Redesigning a nanobody against a Peptoniphilus DUF4178 protein

The surface this nanobody covers on its target, a DUF4178 domain-containing protein from Peptoniphilus, is a stretch of beta strands and neighboring loops. Aromatic side chains lie there among acidic groups and a few basic ones.

Target sequence: MTNFTRKKAPDQRFSLHDARIIAMERRGDDLFLKTDYGYADIEKNDGVNGDLLITGVSFDDSYVYMIDFGRVENIGRFSGEKMTLEDFLPRFEESAAIEIYSEYDGFRSYYVNGFYWLGEEVKEMTMDFYFTGSVEYVVYE

Starting nanobody: DVQLQASGGGSVQAGGSLRLSCVASQNVSNFYLIGWYRQVPGSQRERVALITRRGISYAGSVEGRFTISRDNAKNSIYLQMNNLKPEDSAVYYCRALGPGDYWGQGTQVTVSS

Co-folded model of the target and the binder:
């Protein structure tokens, strides 16, 4: 097991595109995101088994957006639900998974965009992690 | 910038079929999500059929009757709608979500009993 710190730079070694998050676990002030089958290792041009660890997370100042296109009279506008990460964690269904398609970095923030799948139902999702530590790719082997 | 042009709507008797088409101005294979939504005036817009890299999702009300597909060579997204019901009457919108979020202008489907 080797940890690789995510840099705020364009030349990342690892990428979560097409990764599938199947669990999120609070570990003190840290958040562990378990993948089903890891993510991309850009240097090897292949997949790698691994998970993600975000250290020093503010669970009250991190947010999850569930984007809903319900009642909309004007095309192209979003509607949805915003919740704190603290409120979201108990709502993450055991049978659900998050299909990731992009990652972004901000000032002390890490953003992950994906699709929240529960059975055959899907919702768009953005996770906004505010943290004081690091984002770690936890690579196995 | 991506433009989406929806077509294929019209009027049909219940039990009939229609095929909707959506032509994109560029390659649709690179999008994170493509698909169809529908809306009746005064009601919530609803998901009809979506393709992501994980798979295909259908609304329960259309499962078994509607089939989404794509043709990357023609930059096109299709919705085959069989056994149409009056409840399927709506404006149908295609969508492509990538780095940007793009919607077609809509095509009206009217199903008479």
């Amino acid at each position: 097991m080797t940890n690789f710190t995510r840099k705020k730079a364009p030349d990342q070694r690892f990428s979560l595109h097409d990764a599938r998050i199947i669990a999120m676990e609070r570990r003190g002030d840290d958040l562990f995101l378990k993948t089903d089958y890891g993510y991309a290792d850009i240097e090897k041009n292949d997949g790698v088994n691994g998970d993600l660890l975000i250290t020093g997370v503010s669970f009250d100042d991190s947010y999850v957006y569930m984007i809903d296109f319900g009642r909309v009279e004007n095309i192209g506008r979003f509607s949805g639900e915003k919740m704190t990460l603290e409120d979201f964690l108990p709502r993450f269904e055991e049978s659900a998974a998050i299909e990731i398609y992009s990652e972004y970095d901000g000032f002390r923030s890490y953003y992950v965009n994906g699709f929240y799948w529960l059975g055959e139902e899907v919702k768009e999702m953005t996770m906004d992690f505010y943290f004081t530590g690091s984002v770690e790719y936890v690579v196995y082997e | 910038d991506v433009q989406l042009q929806a077509s294929g709507g019209g009027s049909v008797q219940a039990g009939g079929s229609l095929r909707l088409s959506c032509v994109a101005s560029q390659n649709v294979s690179n999008f994170y999500l493509i698909g169809w939504y529908r809306q009746v005036p005064g009601s919530q817009r609803e998901r009809v059929a979506l393709i992501t890299r994980r798979g295909i999702s259908y609304a329960g009300s259309v499962e078994g009757r509607f089939t989404i597909s794509r043709d990357n060579a023609k930059n096109s997204i299709y919705l085959q709608m069989n056994n149409l019901k009056p409840e399927d009457s709506a404006v149908y919108y295609c969508r492509a979500l990538g780095p940007g979020d793009y919607w077609g202008q809509g095509t009206q489907v009217t199903v008479s009993s």

All structures and binding effects here are computed estimates that experiments would have to confirm. Residues are numbered sequentially along each chain, without an antibody numbering scheme. Each round is compared with the current lead, initially the starting nanobody.

Binder Tyr32, in CDR1, rests against target Tyr101 and Phe115. What does Y32R do?

Prediction: Binding is expected to weaken greatly, and the change is dropped. The variant has no reliable placement on the target, perhaps because a flexible, charged side chain substitutes poorly for a ring among other rings.

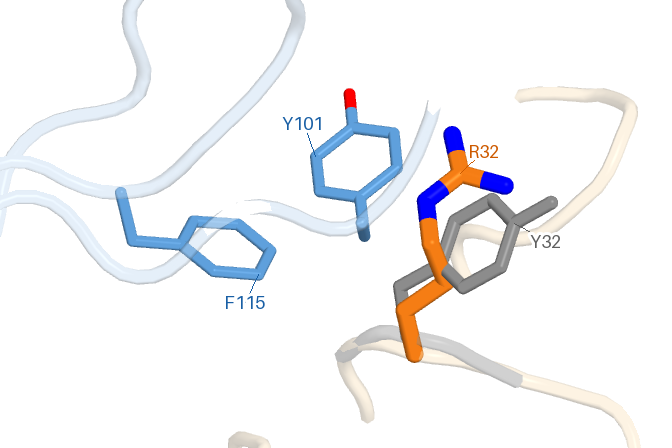
Y32R overlaid on the earlier pose, with the old side chain gray, the new one orange, and target Tyr101 and Phe115 blue. Throughout, dashed lines are the polar contacts of just the one model drawn; only those that persist from model to model count as bonds in the text.

What if Y32L replaces that same ring, while L50I alters a CDR2 leucine that grazes target Val122?

Prediction: The calculation strongly disfavors the pair, so neither is kept. No dependable binding arrangement emerges. Losing the ring is a plausible cause, but the two effects cannot be separated.

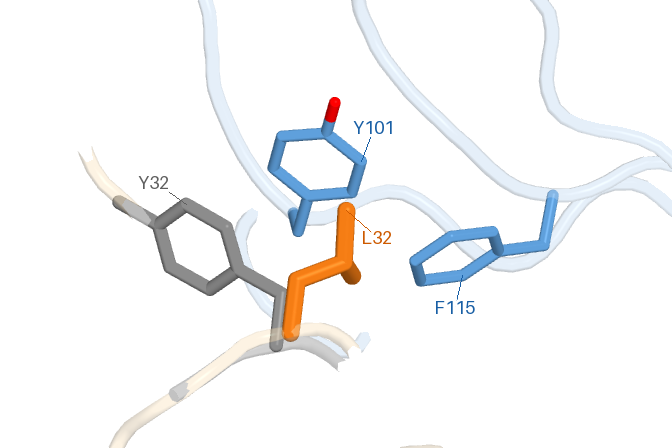
Y32L overlaid on the earlier pose, beside target Tyr101 and Phe115.

Binder Pro99, in CDR3, has no consistent contact with the target. Does P99E matter?

Prediction: Predicted affinity is higher, and P99E joins the current lead. The glutamate makes no lasting contact either, so the contacts do not explain the gain.

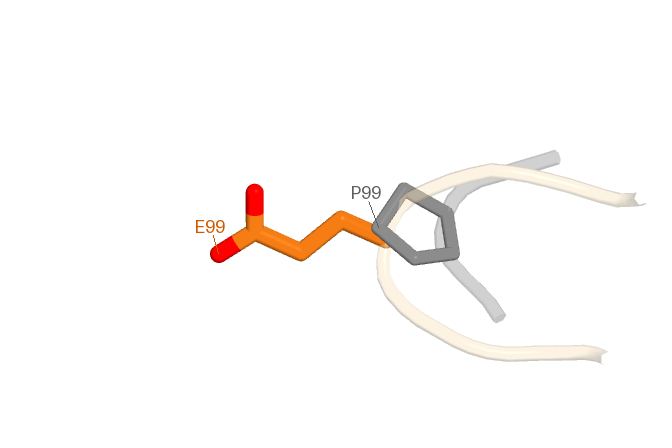
P99E, with no target residue near enough to be drawn.

In the current lead, binder Tyr32 touches target His17 as well as Tyr101 and Phe115. How does Y32M fare?

Prediction: The modelled interaction gets much weaker, and tyrosine stays. The variant's position is uncertain. Methionine is hydrophobic and adaptable, which suggests that this site also needs the breadth of a flat ring.

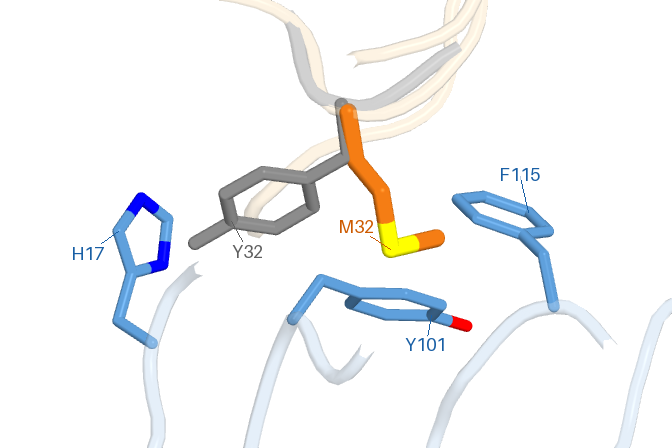
Y32M overlaid on the earlier pose, near target His17, Tyr101 and Phe115.

Binder Arg53, in CDR2, forms a salt bridge with target Asp18 and hydrogen-bonds through its backbone to target Glu99. What follows from R53V?

Prediction: The change is computed to be highly unfavorable and is discarded. No trustworthy complex is found. Valine cannot pair with an aspartate, and that loss probably loosens the loop's hold.

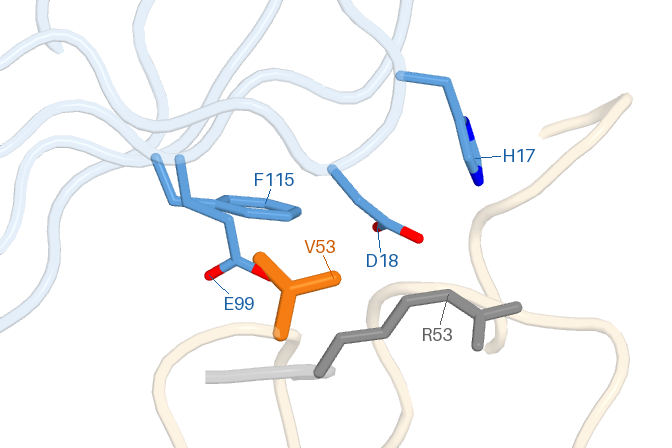
R53V overlaid on the earlier pose, near target Asp18 and Glu99.

Binder Leu97, in CDR3, lies against target Tyr101 and Phe115. What happens with L97A?

Prediction: Predicted affinity is far lower, so leucine remains. The nanobody cannot be placed with confidence. Alanine is probably too short to cover the two rings.

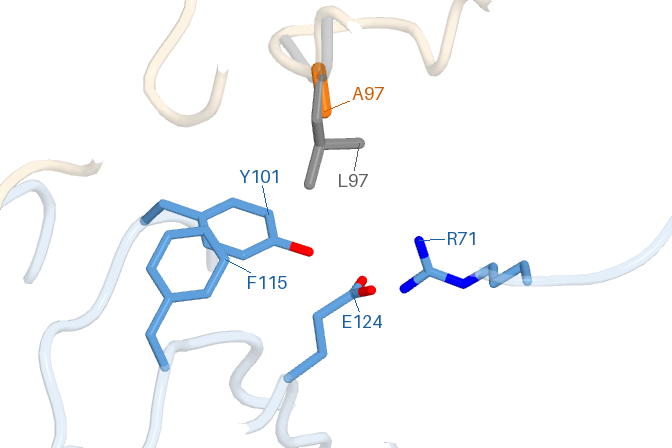
L97A overlaid on the earlier pose, near target Tyr101 and Phe115.

Binder Arg54, in CDR2, leans on target Glu99 and Trp117, bonds to that glutamate through its backbone, and sits near target Arg20. Binder Arg95, in CDR3, forms a salt bridge with target Glu124 close to target Arg71. What do R54K and R95S do together?

Prediction: They are predicted to weaken binding sharply, and both are set aside. No clear docking position results. Serine gives up a salt bridge while lysine keeps a positive charge near target Arg20, but either change could be responsible.

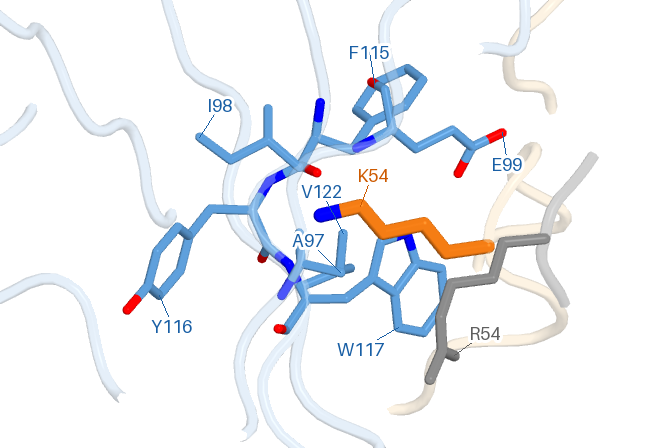
R54K overlaid on the earlier pose, near target Glu99 and Trp117.

Binder Ser57, in CDR2, nestles against target Trp117 and Val122 and hydrogen-bonds to the backbone of target Glu120. What is the effect of S57K?

Prediction: The calculation heavily disfavors it, leaving serine in place. The binding geometry becomes uncertain. Despite the nearby target glutamates, lysine may simply be too long for this space.

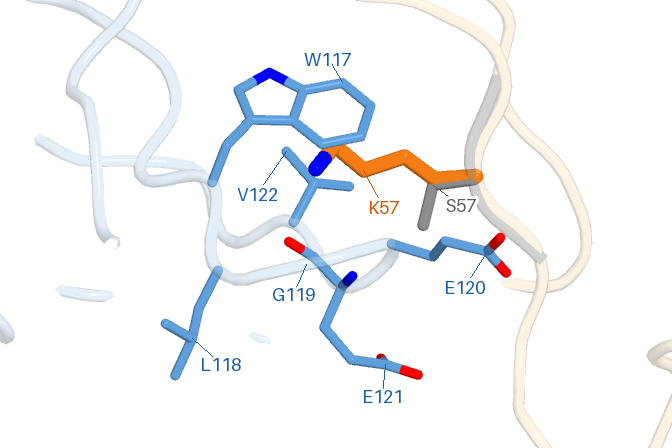
S57K overlaid on the earlier pose, near target Trp117, Glu120 and Val122.

Binder Arg54 still lies against target Glu99 and Trp117, close to target Arg20. What about R54Q alone?

Prediction: The modelled interaction gets stronger, and R54Q is carried forward. Glutamine hydrogen-bonds to target Arg20, Tyr37 and the backbone of Asp18. It keeps both kinds of contact with target Glu99 but no longer rests on Trp117. The likely benefit is that a neutral amide turns a repelling neighbor into a bonding partner.

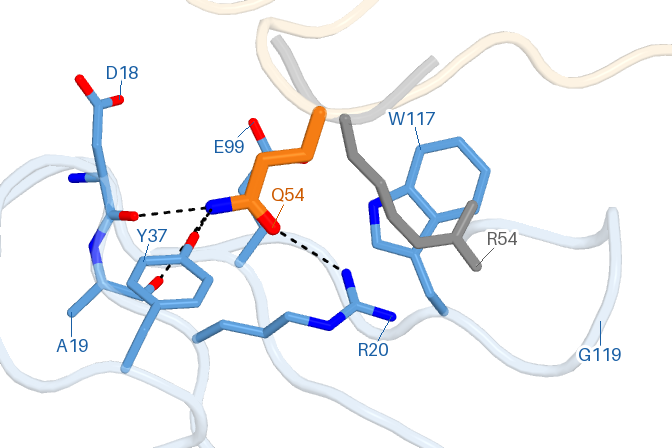
R54Q among target Asp18, Arg20, Tyr37, Glu99 and Trp117.

With that glutamine installed, binder Tyr32 still meets target His17, Tyr101 and Phe115. How does Y32R behave in this setting?

Prediction: Computed affinity is much lower, and the current lead stands. The nanobody adopts a different pose, in which its Arg32 forms a salt bridge with target Glu99 but approaches the like-charged target Arg20. The new ion pair apparently cannot repay the lost aromatic packing.

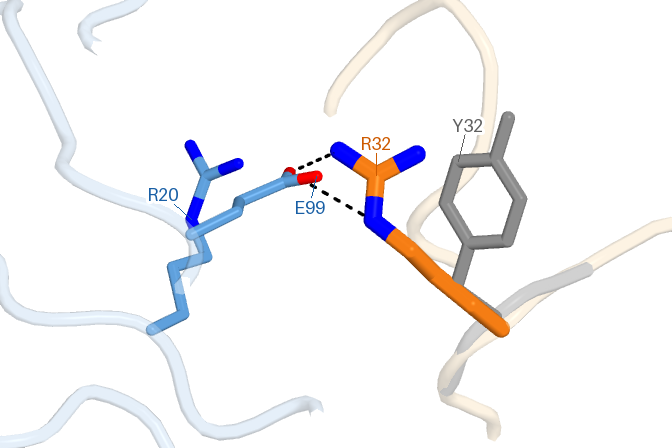
Y32R near target Arg20 and Glu99, with the previous binder overlaid on the new pose.

Binder Arg53 retains its salt bridge to target Asp18 and its backbone bond to target Glu99. What does the polar replacement R53T bring?

Prediction: It is predicted to weaken binding severely and is not adopted. As with valine, no reliable complex appears. Both replacements are short, uncharged and branched near the backbone, so charge, reach or loop shape could matter.

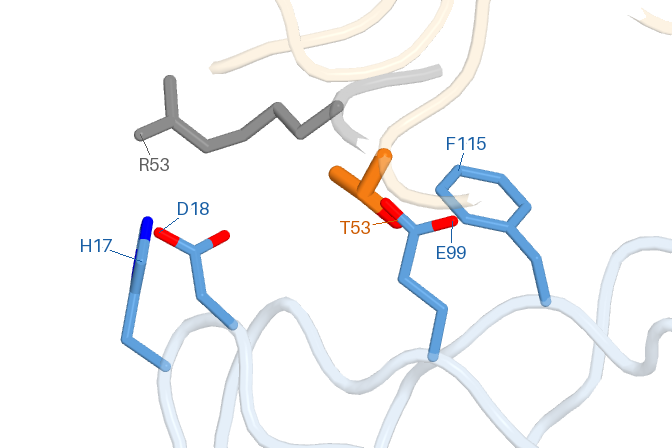
R53T overlaid on the earlier pose, near target Asp18 and Glu99.

Binder Gly55, in CDR2, only brushes target Trp117. What happens when G55V gives it a side chain?

Prediction: The change is computed to be very unfavorable, and glycine stays. Valine does press against Trp117, but binder Tyr32 loses target His17 and binder Ser57 loses target Val122. The added bulk may shift the loops out of register.

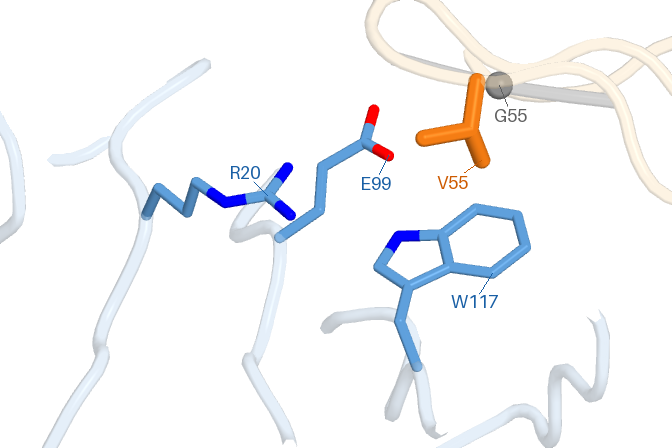
G55V beside target Arg20, Glu99 and Trp117.

G55S puts a smaller side chain beside target Trp117, while Y58F removes the hydroxyl from a CDR2 tyrosine that skims target Glu120 and Glu121. How does this pair do?

Prediction: Predicted affinity is lower, and neither change is retained. Binder Ser55 rests on Trp117, Phe58 lightly meets only Glu120, and framework Glu46 gains contact with target Phe69. The loop may need glycine's backbone freedom, although Y58F could also contribute.

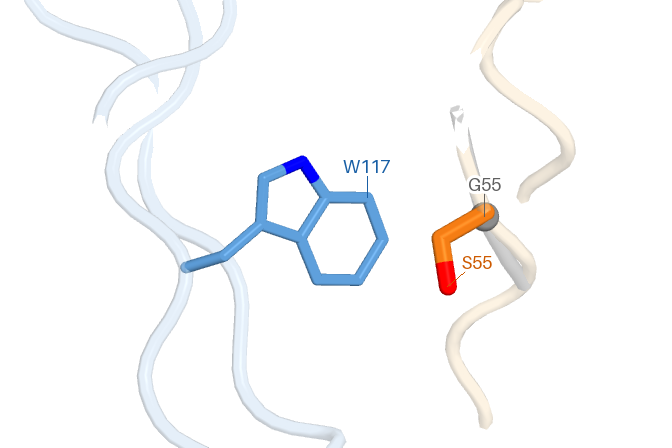
G55S beside target Trp117.

Binder Leu33, in CDR1, contacts target Phe115, while binder Leu50 hardly reaches target Val122. What comes of shrinking one and enlarging the other with L33A and L50F?

Prediction: The pair is favored by the calculation and enters the current lead. Binder Phe50 fits against target Phe115, Val122 and Glu124, while Ala33 still touches Phe115. The binder's framework Arg47 trades its salt bridge with target Glu121 for packing against Val122 and a hydrogen bond to that valine's backbone. Alanine may make room for the ring, though neither change is tested alone.

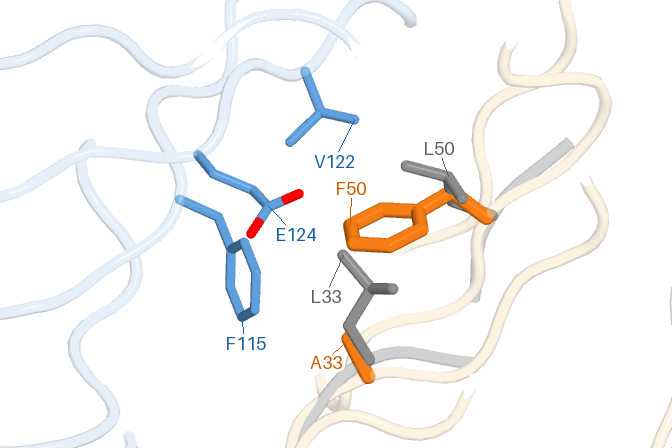
L33A and L50F beside target Phe115, Val122 and Glu124.

Binder Ala33 now shares target Phe115 with the new phenylalanine. What does A33V do?

Prediction: The modelled interaction gets far weaker, so alanine is kept. The variant has no well-defined placement. Since the larger leucine is accommodated before Phe50 arrives, the trouble may be valine's branching or crowding of that ring.

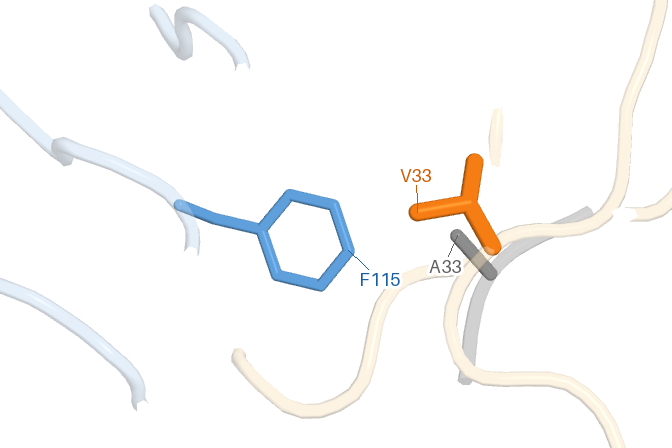
A33V overlaid on the earlier pose, beside target Phe115.

The best design overall carries L33A, L50F, R54Q and P99E. Its predicted binding is much stronger than the starting nanobody's, and its interface is modelled with confidence.

Final nanobody: DVQLQASGGGSVQAGGSLRLSCVASQNVSNFYAIGWYRQVPGSQRERVAFITRQGISYAGSVEGRFTISRDNAKNSIYLQMNNLKPEDSAVYYCRALGEGDYWGQGTQVTVSS

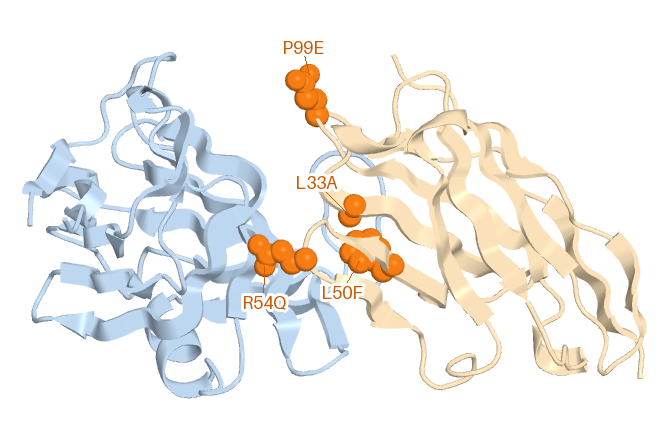
The final complex, with the target pale blue, the binder pale orange, and the side chains changed by L33A, L50F, R54Q and P99E as orange spheres.

The predictions favor a binder that covers target Tyr101 and Phe115 with closely fitting aromatic and hydrophobic side chains: tyrosine at binder position 32, leucine at 97, and phenylalanine at 50 paired with alanine at 33. Around target Trp117 they favor small residues, with binder Gly55 and Ser57 preserved.

The polar contacts call for binder Arg53 opposite target Asp18 and a neutral hydrogen-bonding residue, Gln54, beside target Arg20. Binder Thr52 and Arg95 also engage target Glu99 and Glu124, respectively, though neither is tested individually. Glutamate at binder position 99 is favored without an evident contact.

The calculations argue against removing the ring at binder position 32, shortening 53 or 97, or adding bulk at 55, at 57, or at 33 alongside Phe50. On this surface, a new contact is worth judging by what it displaces.